The site on this bacterial type 11 methyltransferase poses a mixed chemical problem: its strands and loops set hydrophobic side chains among charged and polar ones, and a binder must accommodate both. The binder here is a nanobody. All structures and outcomes below are computed predictions, not experimental measurements.

Target sequence: MRGRIREEKSMSIRSFMMAKFYDASMRAMEEAGLASWRSELLSCTHGNVLEIGSGTGANLQYYPDSLESLVVTEPDPHMLTILRENIANHSGNIRAERFNANDLQFLDDSFDTVVSTLVLCSVDSPEDTLNEIRRVLKPGGQLVFIEHVIAKETPKLIKWQKFFQPFWIYMCGNCHLTRDTEILISNAGFCFSKIDKLRSSGGPPIVSPTIKGIAINTTDQTCESGT

Starting nanobody: QVQLQESGGGLVQPGSSLRLSCAASGFDFDEFNMHWVRQAPGKGPEWVSSISGDGSDINYATSVKGRFSISRDNPSKTLYLQMNSLRPEDSAVYYCARDLFGTGEKPQYGRLYRGQGTQVTVSS

Numbering runs sequentially along each chain, not by an antibody scheme. Each step modifies the parent sequence, meaning the best design so far.

## Step 1: Leu112

Modelling alanine in place of Leu112, in the binder's CDR3, suggests much poorer binding. Leucine rests against target Leu107, as do the binder's Val37, Pro45 and Tyr95. The variant cannot be placed reliably on the target, perhaps because alanine leaves a gap in this hydrophobic cluster. Leucine stays.

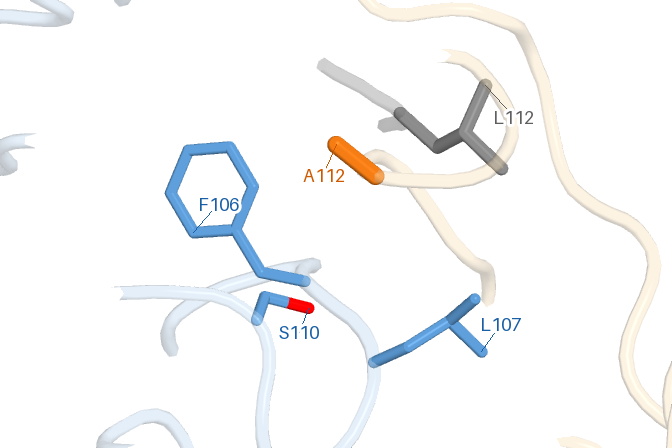
Alanine (orange) in place of Leu112 (gray), with target Phe106, Leu107 and Ser110 (blue). These views use one predicted model apiece and draw its polar contacts as dashes; the text counts only contacts that most of the models share.

## Step 2: Arg111

Judged against the parent sequence, the variant with threonine in place of CDR3's Arg111 has a firmer predicted hold. Arginine only grazes target Asn48, Glu68, Ser69 and Asn93, and threonine grazes Asn48 and Ser69. Binder Tyr109 loses a backbone hydrogen bond to target Ser110, so the contacts do not explain the gain. Threonine is carried forward.

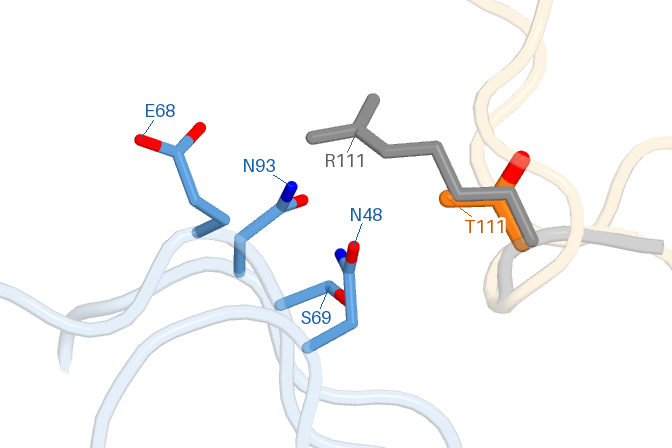
Threonine in place of Arg111, with target Asn48, Glu68, Ser69 and Asn93.

## Step 3: Phe101

With glutamate in place of CDR3's Phe101, computed affinity appears far lower than the parent's. The ring lies across target Ser69, Val71, Asn93, Ile94 and Arg95, whereas glutamate yields no dependable binding arrangement. A carboxylate probably cannot replace that broad nonpolar face, and it is dropped.

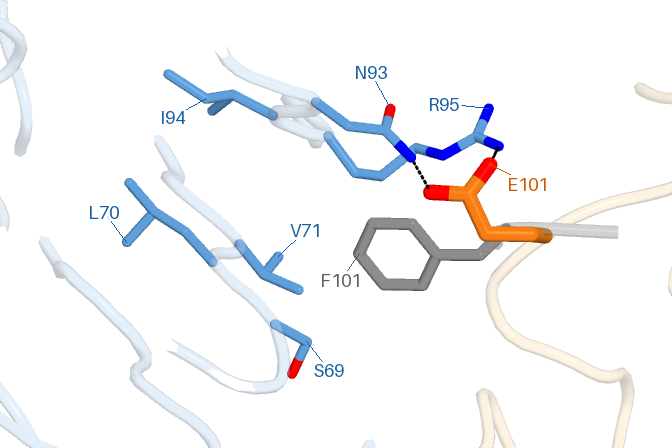
Glutamate in place of Phe101, with target Ser69, Val71, Asn93 and Arg95.

## Step 4: Phe32

The prediction for histidine in place of Phe32, in CDR1, is an improvement. Neither residue makes lasting contact with the target, so the interface offers no explanation. Histidine joins the parent sequence.

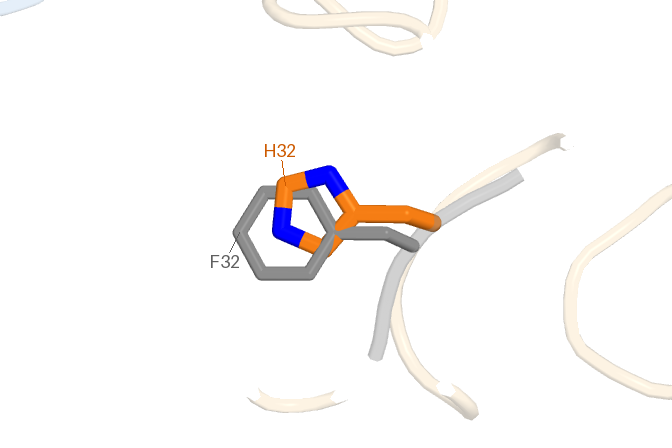
Histidine in place of Phe32, with no target residue near enough to draw.

## Step 5: Leu100

Modelling tyrosine in place of CDR3's Leu100 suggests much weaker binding. Leucine fits against target Val71 and Glu97 and makes a backbone hydrogen bond to Arg95. Tyrosine merely leans on Arg95, and binder Arg114 loses its backbone bond to target Gln105. The longer, rigid side chain may not fit here. Leucine is retained.

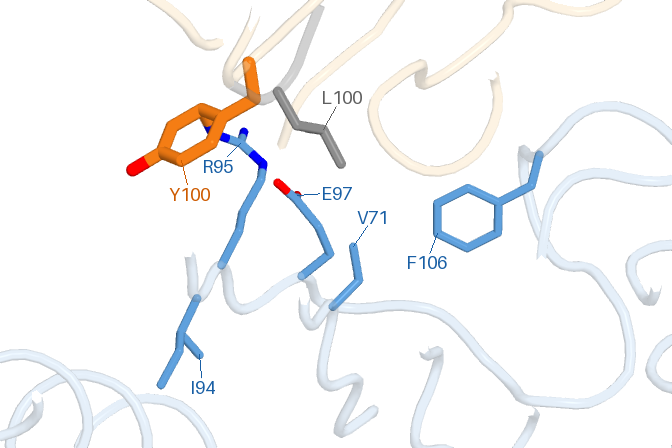
Tyrosine in place of Leu100, with target Val71, Arg95 and Glu97.

## Step 6: Gly110

Relative to the parent sequence, isoleucine in place of CDR3's Gly110 gives a far looser predicted hold. Glycine's backbone hydrogen-bonds to that of target Ser110. Isoleucine trades this for contact with target Asn48, while binder Pro45, Gln108 and Tyr109 each lose an interaction. Having no side chain likely lets glycine approach closely, and it stays.

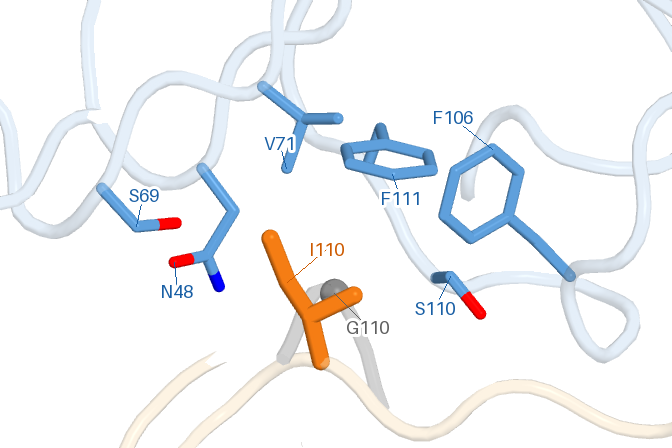
Isoleucine in place of Gly110, with target Asn48, Ser110 and Phe111.

## Step 7: Phe101

With tryptophan in place of binder Phe101, modelled affinity seems far below the parent's. Tryptophan still meets target Ser69, Val71 and Asn93 but loses Arg95, and the binder's Leu100, Gln108 and Arg114 each give up a contact. Aromatic character alone appears insufficient, as the larger ring may displace the loop. Phenylalanine remains.

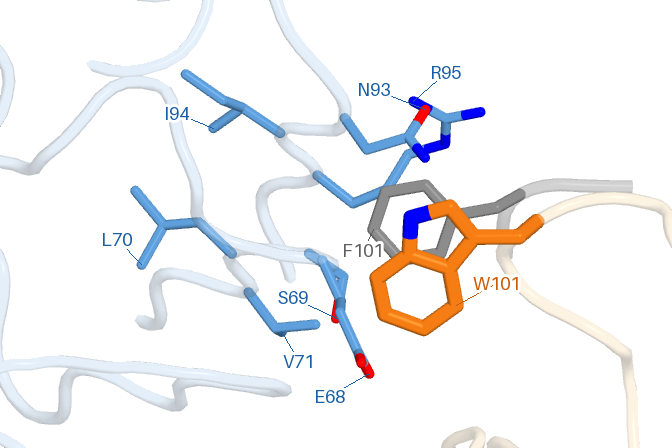
Tryptophan in place of Phe101, with target Ser69, Val71, Asn93 and Arg95.

## Step 8: Gln108

For proline in place of CDR3's Gln108, the computed verdict is a gain. Glutamine touches and hydrogen-bonds to target Asn48, which proline only brushes. The contacts do not account for the result, though proline might stiffen the loop in a useful shape. The substitution is kept.

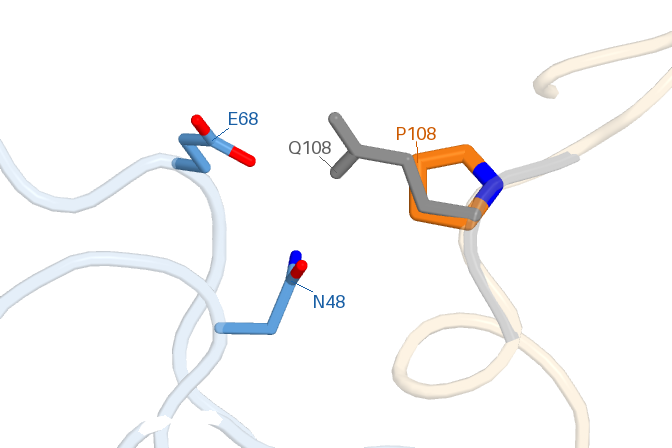
Proline in place of Gln108, with target Asn48 and Glu68.

## Step 9: Tyr109

Modelling arginine in place of CDR3's Tyr109 points to much poorer binding. Tyrosine covers target Leu107 and Ser110, but arginine keeps only Ser110. Among other shifts, binder Arg114 loses a salt bridge to target Asp103. A charged side chain is plausibly a poor cover for Leu107, and the parent stands.

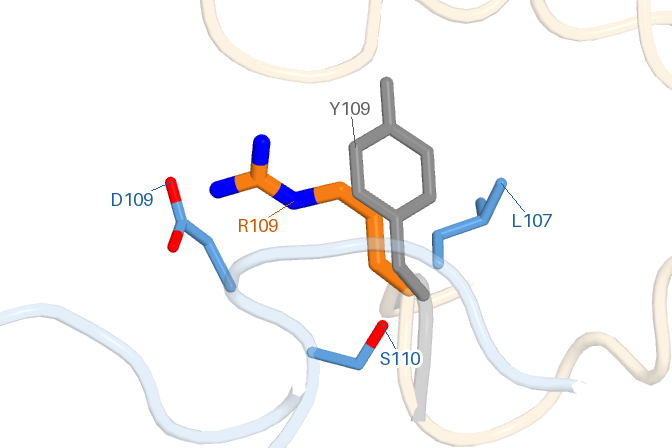
Arginine in place of Tyr109, with target Leu107, Asp109 and Ser110.

## Step 10: Phe101

Compared with the parent sequence, lysine in place of binder Phe101 is predicted to hold far more loosely. The ring's broad footprint shrinks to a glancing touch on target Asn93, and binder Leu100 comes away from target Val71 and Glu97. A flexible, charged chain apparently cannot seat this part of CDR3. Lysine is discarded.

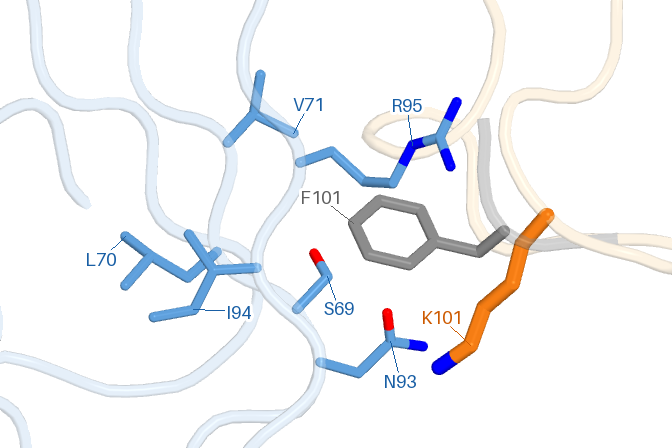
Lysine in place of Phe101, with target Ser69, Val71, Asn93 and Arg95.

## Step 11: Phe101 and Thr111

With isoleucine in place of Phe101 and glycine in place of Thr111, both in CDR3, expected affinity is far lower than the parent's. Isoleucine makes a backbone hydrogen bond to target Arg95 but reproduces none of the ring's packing. Glycine loses threonine's faint contact with target Ser69. The missing ring is a likely cause, although the two effects cannot be separated. Neither substitution is kept.

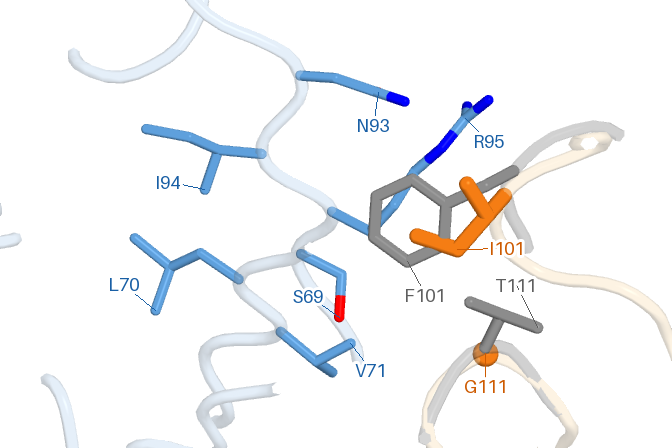
Isoleucine in place of Phe101 and glycine in place of Thr111, with target Ser69, Val71 and Arg95.

## Step 12: Asp57 and Phe101

The prediction for threonine in place of CDR2's Asp57, together with isoleucine in place of CDR3's Phe101, is a large setback. Asp57 has no stable target contact in the parent, and the variant gives no trustworthy complex. Suspicion again falls on losing the ring, but isoleucine is not tested alone. Both are dropped.

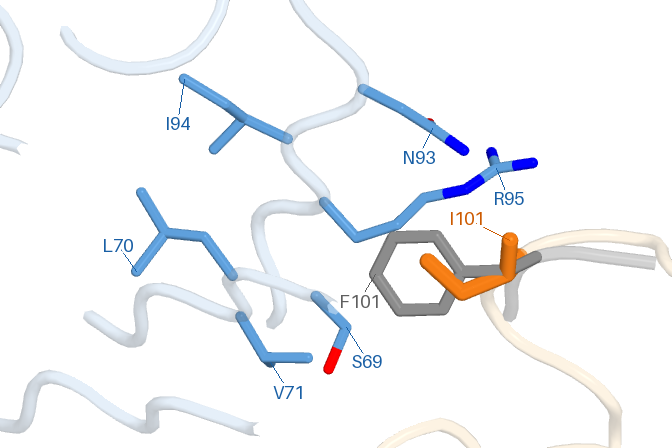
Isoleucine in place of Phe101, with target Ser69, Val71, Asn93 and Arg95.

## Step 13: Tyr109 and Tyr113

Modelling leucine in place of Tyr109 and threonine in place of Tyr113, both in CDR3, suggests better binding. Unlike arginine, leucine preserves contact with both target Leu107 and Ser110, so nonpolar bulk may be what this position needs. Threonine keeps target Glu97 and Phe106, adds Phe99, and gives up tyrosine's packing and hydrogen bond with Gln105. Both substitutions are carried forward, and neither can be credited alone.

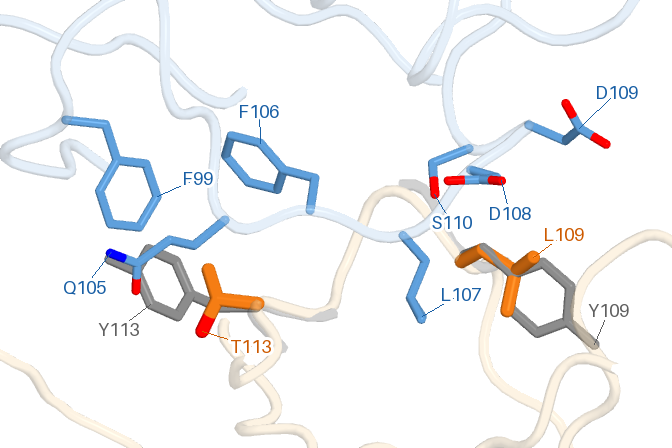
Leucine in place of Tyr109 and threonine in place of Tyr113, with target Phe99, Phe106, Leu107 and Ser110.

## Step 14: Gly110

Judged against the parent sequence, tryptophan in place of binder Gly110 gives a much looser computed hold. It hydrogen-bonds to target Asn48 and lies against Ser69, Ser110 and Phe111, but the backbone bond to Ser110 disappears, as with isoleucine. Binder Leu100 and Phe101 also lose packing, suggesting that the bulk pushes CDR3 out of position. Glycine stays.

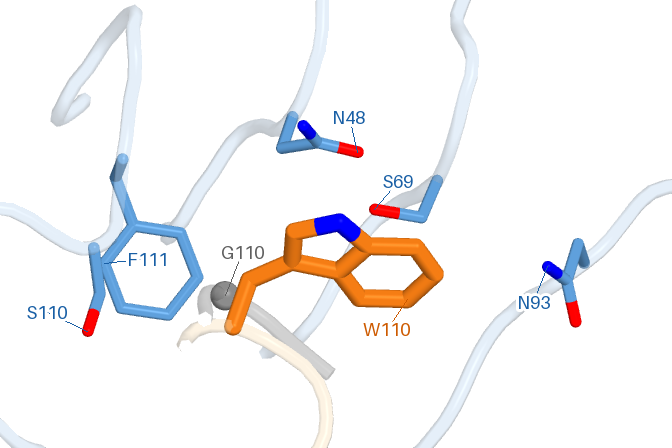
Tryptophan in place of Gly110, with target Asn48, Ser69, Ser110 and Phe111.

## The resulting design

The best design comes from step 13 and differs from the start by His32, Pro108, Leu109, Thr111 and Thr113. Its predicted binding is far better than the starting nanobody's, and its interface is modelled with confidence.

Final sequence: QVQLQESGGGLVQPGSSLRLSCAASGFDFDEHNMHWVRQAPGKGPEWVSSISGDGSDINYATSVKGRFSISRDNPSKTLYLQMNSLRPEDSAVYYCARDLFGTGEKPPLGTLTRGQGTQVTVSS

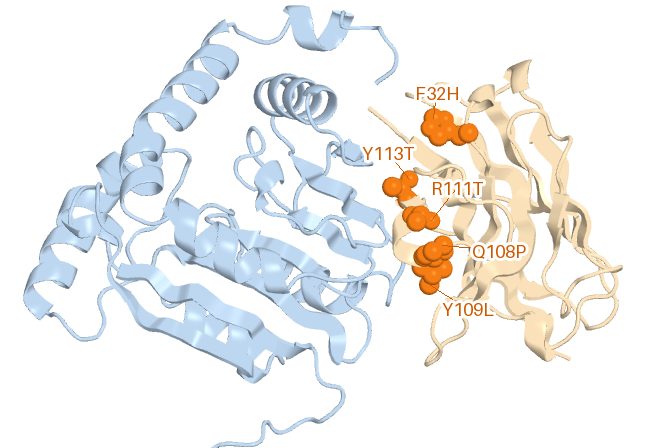
The final complex, with the target pale blue, the binder pale orange and the substituted side chains as orange spheres.

## What this target wants

On the target's strands, the predictions favor binder Leu100 and Phe101 over target Val71 and Arg95, beside a salt bridge from binder Arg98 to target Glu97. Around target Leu107, they favor hydrophobic cover from binder Leu109 and Leu112, supported by framework Val37 and Tyr95. Binder Gly110 and Arg114 pair their backbones with target Ser110 and Gln105 respectively, and binder Gln39 hydrogen-bonds to target Asp108. The roles of Arg98 and the framework rest on modelled contacts alone.

Elsewhere in the binder, the predictions favor His32, Pro108 and Thr111, which make little or no contact, and Thr113 when paired with Leu109. They argue against charge or a larger ring at 101, and probably isoleucine there too. They also disfavor tyrosine at 100, arginine at 109, trimming 112 to alanine, and bulk at 110, even when it brings new contacts.